# Side-chain swaps in a nanobody against a Thermoanaerobacterium PrcB family protein

Target, a protease complex subunit PrcB family protein, possibly a single domain: MNNEEVIHMMLKKATTLPQNVQDVLNKMLDHQDYSLVSSNGLYYIIATRGEMRTSGYSINIDDAKIIKDSDDTTLEVNVSYVNPARDSYVSQVLTYPHDVKSFTYDGKITKVIINTKVGRNITKVNYIKM

Starting nanobody (VHH): QVQLVESGGGVVQPGRSLRLSCAASGSISGIFRMGWYRQAPGKQRELVASIGVYSGRTNYADSVKGRFTISRDNSKNTMYLQMNSLKPEDTAVYYCYAGSLDPSVGRYYPVDTYWGQGTQVTVSS

The site spans a target helix bearing Gln22, Leu25, Asn26, Lys27 and Leu29, a strand bearing His98, and loops that include Thr15, Leu17, Asp30, His31, Glu51, Leu94 and Tyr96. The starting binder meets it with all three CDR loops and some framework. Numbering is sequential along each chain, with no antibody scheme applied. All structures and binding effects here are computational predictions, not measurements.

## 1. Phenylalanine 32 to glutamine

With glutamine at this CDR1 position, predicted binding falls sharply. In the starting design, Phe32 rests against target Leu29, Asp30 and Tyr96, whereas the variant has no reliable pose. A flexible amide is probably a poor substitute for a ring on this largely nonpolar patch.

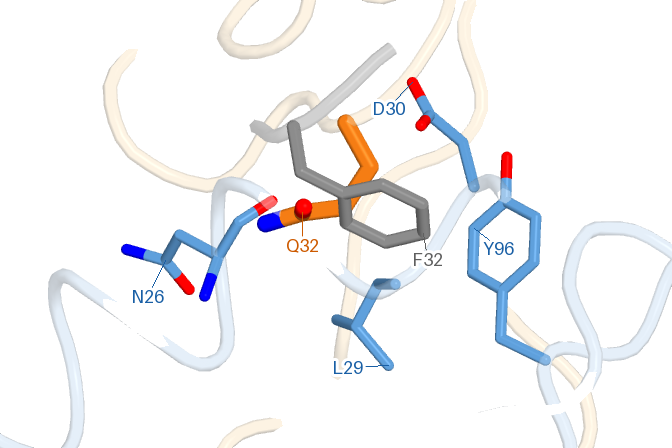
Phenylalanine 32 to glutamine near target Leu29, Asp30 and Tyr96, with the old side chain gray, the new one orange and target residues blue. These views use one predicted model apiece and draw its polar contacts as dashes; the description keeps to bonds found in a majority of the models.

## 2. Phenylalanine 32 to tryptophan, leucine 101 to arginine

Compared with the starting design, still the current lead, this variant is predicted to bind far worse. Binder Phe32 and CDR3 Leu101 both cover target Leu29, and Leu101 also reaches target Leu25. No dependable complex emerges. The larger ring may crowd the patch, or the arginine may bring charge onto the leucines.

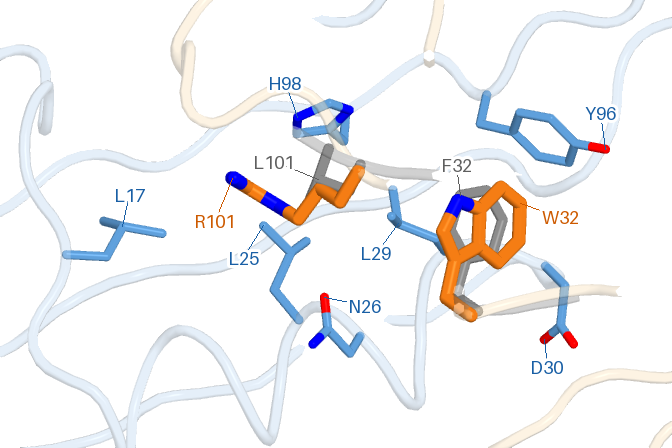
Phenylalanine 32 to tryptophan and leucine 101 to arginine, with target Leu25, Leu29 and Tyr96.

## 3. Arginine 107 to valine

This CDR3 swap yields a binder predicted to be tighter than the current lead. Arg107 sits close to target Lys13, positive beside positive. Val107 instead contacts target Thr15, Leu17 and Leu25, with backbone hydrogen bonds to Thr15 and His98. Binder Pro103 also gains contact with target Gln22, and binder Tyr108 a hydrogen bond to target Asp99. Relief of repulsion probably lets the loop settle, and Val107 is carried forward.

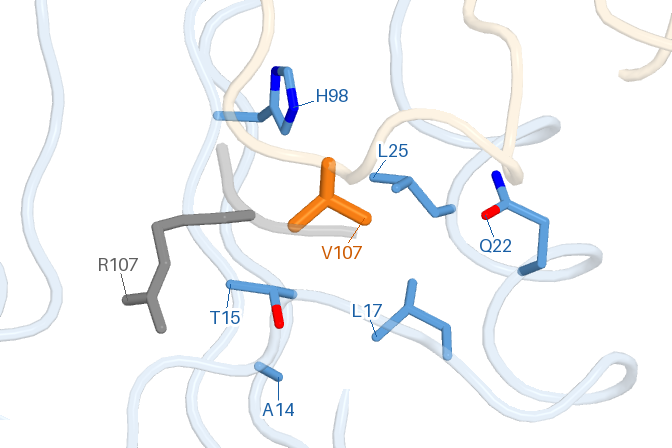
Arginine 107 to valine near target Thr15, Leu17 and Leu25, with the old binder laid onto the new pose.

## 4. Serine 55 to aspartate, arginine 57 to lysine

The predicted effect of these CDR2 swaps is strongly unfavorable. In the current lead, Ser55 hydrogen-bonds to target Asp30, while Arg57 lies against target His31 and hydrogen-bonds to it. The variant cannot be placed with confidence. Repulsion between two aspartates is plausible, although the lysine may contribute.

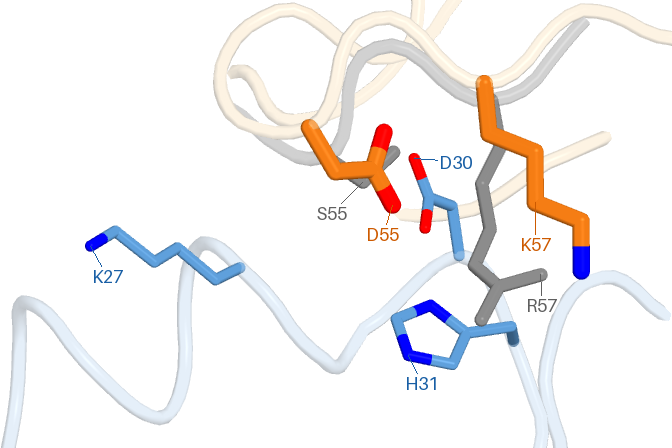
Serine 55 to aspartate and arginine 57 to lysine near target Asp30 and His31, laid onto the earlier design's pose.

## 5. Threonine 113 to valine

This CDR3 variant is expected to bind more avidly than the current lead. Thr113 only grazes target Leu94, whereas Val113 packs against it. Exchanging a hydroxyl for a methyl preserves shape and probably suits the leucine better.

Binder Phe32 gains contact with target Asp30. Lost are a salt bridge from binder Arg33 to target Glu51, the contact of binder Pro103 with target Gln22, and the backbone bond of binder Val107 to target Thr15. Val113 is retained.

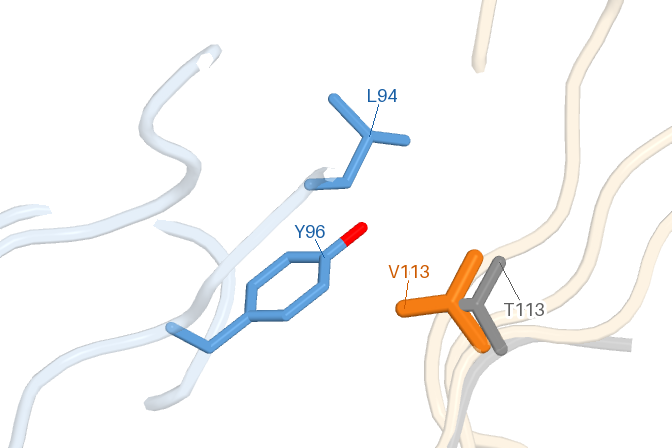
Threonine 113 to valine beside target Leu94 and Tyr96.

## 6. Glycine 106 to alanine, tyrosine 108 to glutamate

With both CDR3 swaps in place, predicted binding drops steeply. Gly106 lightly touches target Thr15, and Tyr108 lies against target Lys13. Glutamate could in principle pair with that lysine, but no reliable pose results. The loop may need the ring, the backbone freedom of glycine, or both.

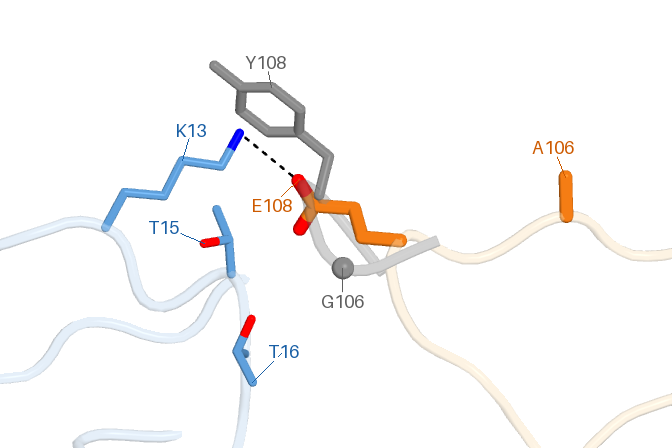
Glycine 106 to alanine and tyrosine 108 to glutamate near target Lys13, Thr15 and Thr16.

## 7. Phenylalanine 32 to leucine, arginine 33 to leucine

Set against the current lead, this CDR1 variant is predicted to bind much worse. It removes both the ring that covers target Leu29, Asp30 and Tyr96 and the arginine that forms a salt bridge with Asp30. Its placement is uncertain, and this design alone cannot show which loss matters.

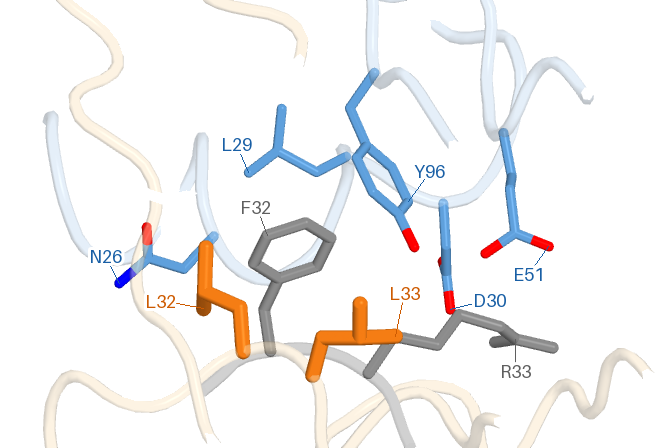
Leucine swaps at positions 32 and 33 near target Leu29, Asp30 and Tyr96.

## 8. Serine 55 to threonine

Threonine here gives a binder predicted to be looser than the current lead. The hydrogen bond to target Asp30 survives, and binder Val107 gains contact with target Val100. These contacts do not explain the decline, though the added methyl may fit poorly in CDR2.

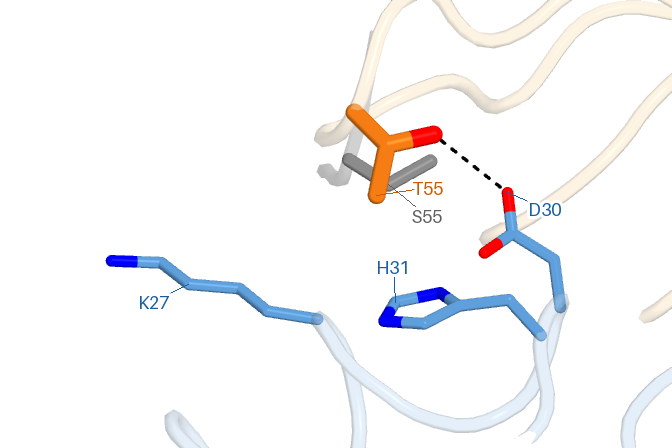
Serine 55 to threonine near target Lys27, Asp30 and His31.

## 9. Arginine 33 to leucine, proline 103 to isoleucine

The computed effect of this pair on binding is favorable. Leu33 gives up the salt bridge to target Asp30 but still contacts that residue and adds target Tyr96. In CDR3, Ile103 only brushes target Gln22, as the proline does, and binder Phe32 loses contact with target Asp30.

Nonpolar packing may compensate for the lost ion pair, but neither swap is isolated. Both are carried forward. That Leu33 is tolerated here casts suspicion on Leu32 in design 7.

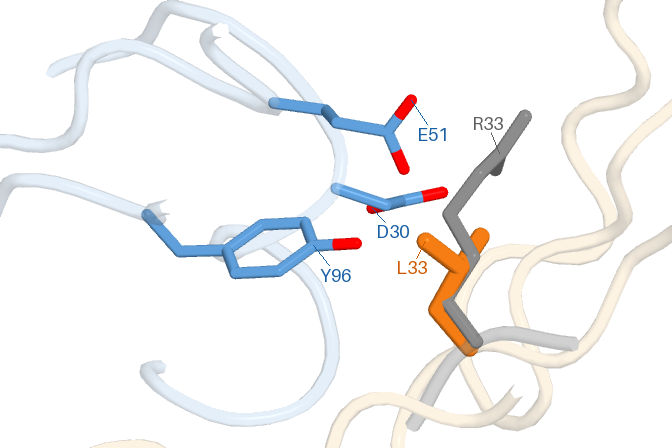
Arginine 33 to leucine near target Asp30, Glu51 and Tyr96.

## 10. Tyrosine 54 to glutamate, tyrosine 97 to phenylalanine

This variant is expected to bind far less avidly than the current lead. In CDR2, Tyr54 rests on target Asn26 and Lys27. At the base of CDR3, Tyr97 contacts target Leu94 and Glu51 and hydrogen-bonds to the latter. The swaps remove one ring and one bonding hydroxyl, and either loss could explain why no trustworthy pose is found.

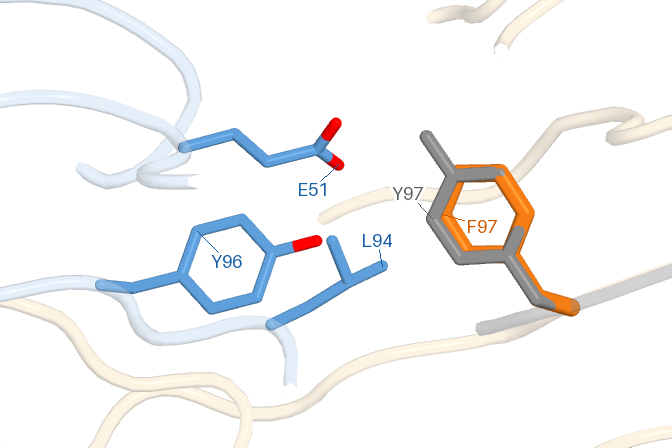
Tyrosine 97 to phenylalanine near target Glu51 and Leu94, laid onto the earlier design's pose.

## 11. Arginine 57 to asparagine

With asparagine at position 57, predicted binding falls. Asn57 keeps a hydrogen bond to target His31 but no longer packs against it. The length of arginine therefore appears useful, and its charge may also suit nearby target Asp30.

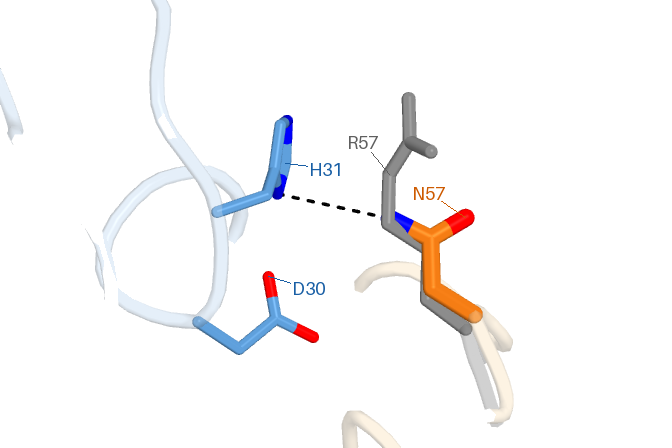
Arginine 57 to asparagine beside target Asp30 and His31.

## 12. Serine 55 to glutamate

Relative to the current lead, the glutamate variant has far worse predicted binding. The hydrogen bond to target Asp30 disappears, and Glu55 merely grazes target Lys27. Binder Tyr109 also loses its packing on target Leu17 and its backbone bond to target His98. Together with the aspartate and threonine variants, this suggests that position 55 needs a very small hydrogen-bond donor.

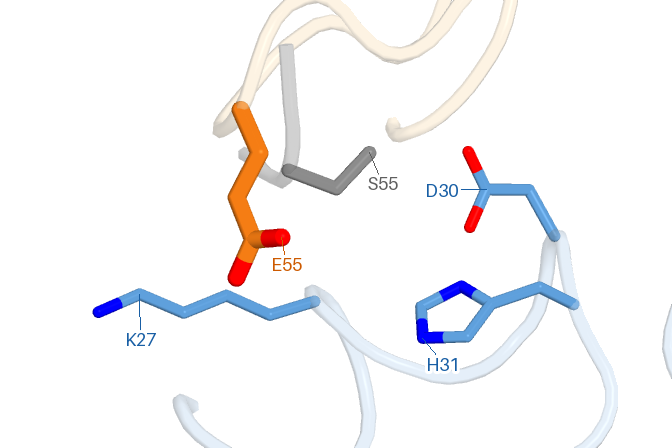
Serine 55 to glutamate near target Lys27, Asp30 and His31.

## 13. Glycine 52 to aspartate

This CDR2 swap gives a binder expected to be much looser than the current lead. Gly52 makes only slight contact with target Asp30, and the variant has no dependable pose. Aspartate probably adds both bulk and like charge where there is little room.

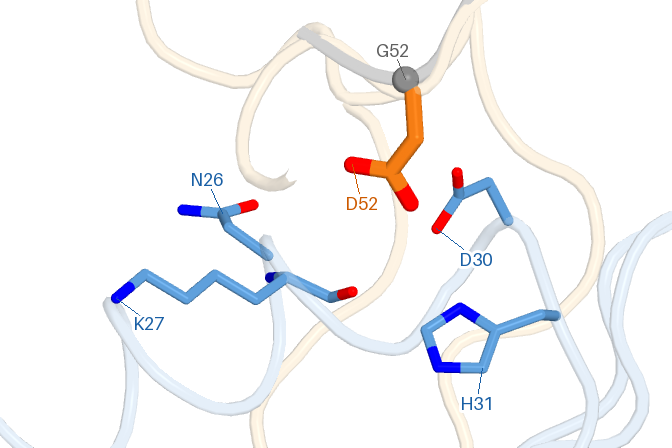
Glycine 52 to aspartate near target Asn26, Asp30 and His31, laid onto the earlier design's pose.

## 14. Glycine 52 to serine, glycine 106 to valine

For these two swaps, the prediction is markedly unfavorable. Ser52 gains a hydrogen bond to target Asp30, but binder Ser55 loses its own, and binder Arg57 leaves target His31. Val106 only skims target Ala14, Thr15 and Thr16. Binder Phe32 and Leu101 gain contact with target Asp30 and Asn26, respectively. The new bond may displace a better CDR2 arrangement, though the valine could also be responsible.

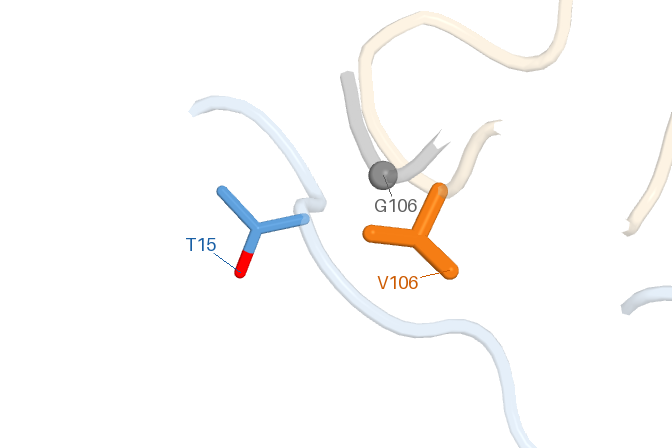
Glycine 106 to valine beside target Thr15.

## 15. Phenylalanine 32 to isoleucine, glycine 52 to asparagine

This variant is predicted to bind less avidly than the current lead. Ile32 keeps target Leu29 but trades Tyr96 for Asn26. Asn52 packs against target Asp30 and hydrogen-bonds to it and to the Asn26 backbone, while binder Arg57 gains a salt bridge to Asp30.

Binder Ser55 again loses its bond to target Asp30, and binder Tyr54 and Tyr97 lose packing on target Lys27 and Glu51, respectively. The added polar contacts apparently do not repay these losses.

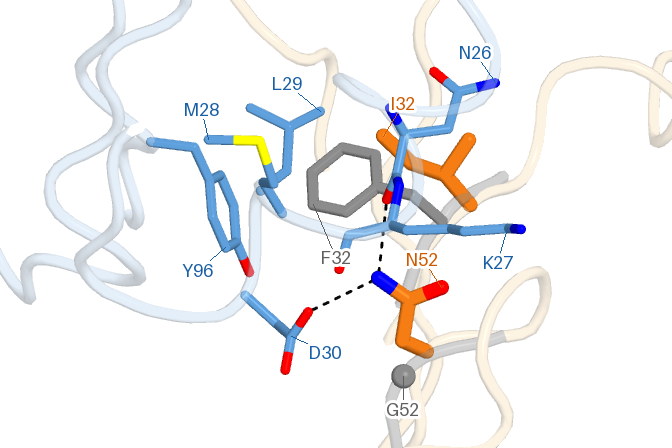
Phenylalanine 32 to isoleucine and glycine 52 to asparagine near target Asn26, Leu29, Asp30 and Tyr96.

## 16. Leucine 101 to tyrosine, tyrosine 109 to lysine

With these CDR3 swaps in place, predicted binding stays about level. Tyr101 keeps target Leu29, gives up Leu25, and gains packing and a hydrogen bond with His98. Lys109 makes no stable contact, whereas Tyr109 engages target Leu17 and His98.

Binder Ile103, Val107 and Phe32 pick up target Leu25, Leu17 and Asp30, respectively, so neighbors seem to cover the vacated surface. The current lead is unchanged.

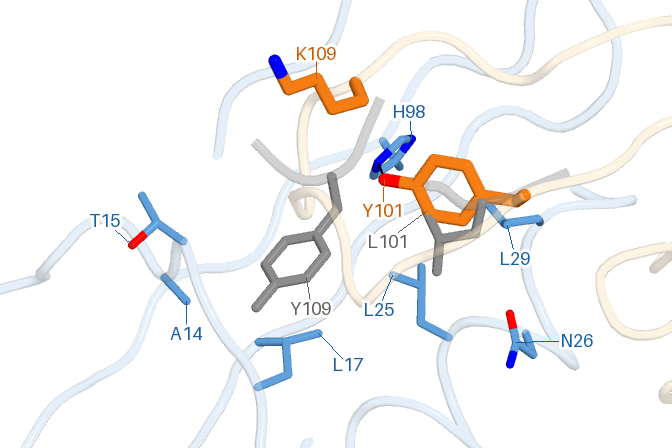
Leucine 101 to tyrosine and tyrosine 109 to lysine near target Leu17, Leu25, Leu29 and His98.

## 17. Tyrosine 54 to phenylalanine, proline 110 to glycine

Against the current lead, this variant has better predicted binding. Phe54 keeps the contacts with target Asn26 and Lys27, so the hydroxyl appears dispensable. Neither proline nor glycine at 110 holds a steady target contact, but CDR3 rearranges. Binder Gly106 and Tyr108 form backbone-to-backbone hydrogen bonds with target Leu17 and Thr15, respectively, and Tyr108 takes over from Tyr109 in packing on Leu17. Binder Tyr109 also loses its backbone bond to target His98.

Glycine may free the loop to make these bonds, although neither swap is tested alone. Both are kept.

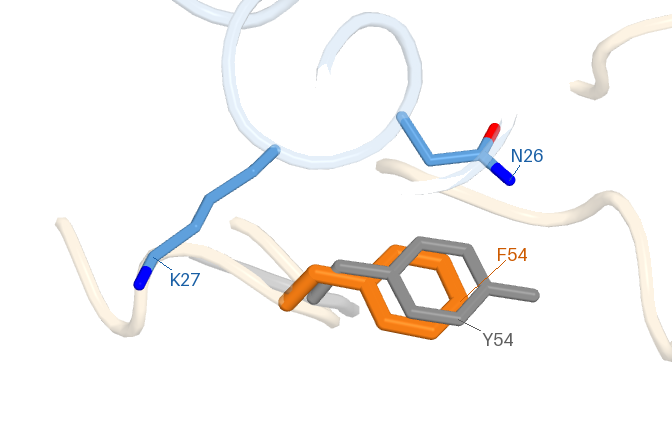
Tyrosine 54 to phenylalanine beside target Asn26 and Lys27.

## The resulting complex

Design 17 is the best overall, with a confidently modelled interface and far better predicted binding than the start. It carries Leu33, Phe54, Ile103, Val107, Gly110 and Val113.

Final sequence: QVQLVESGGGVVQPGRSLRLSCAASGSISGIFLMGWYRQAPGKQRELVASIGVFSGRTNYADSVKGRFTISRDNSKNTMYLQMNSLKPEDTAVYYCYAGSLDISVGVYYGVDVYWGQGTQVTVSS

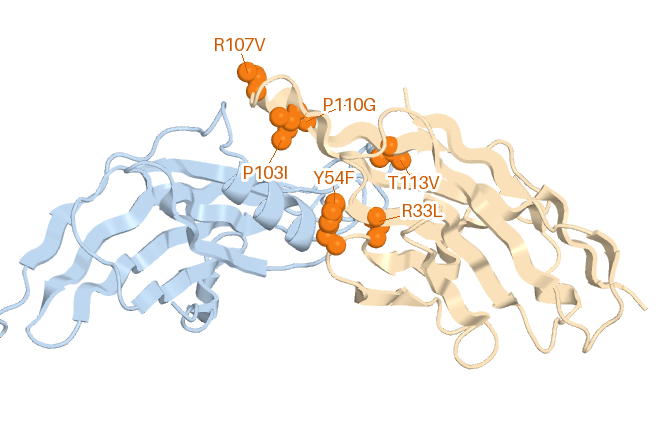
The whole final complex, with the target pale blue, the binder pale orange and side chains that differ from the start as orange spheres.

## What the target wants from a binder

The predictions favor nonpolar coverage of target Leu25, Leu29, Leu94 and Tyr96. Binder Phe32 appears central, since every design replacing it fares worse, although only glutamine is tested alone. Leu33, Leu101 and Val111 surround it on the target, while Val113 and framework Tyr37 and Trp115 cover target Leu94. A ring at binder position 54 suits target Asn26 and Lys27.

The favored polar contacts are specific: binder Ser55 to target Asp30, the long Arg57 against target His31, and Tyr37 and Tyr97 to target Glu51. In CDR3, the predictions favor valine over arginine at 107 and a loop that can pair its backbone with target Thr15 and Leu17, through Tyr108 and Gly106.

They disfavor positive charge near target Lys13, acidic residues near target Asp30, and anything larger than serine at binder position 55. Every design that adds a side chain to binder Gly52 or Gly106 also fares worse, even when it makes new hydrogen bonds.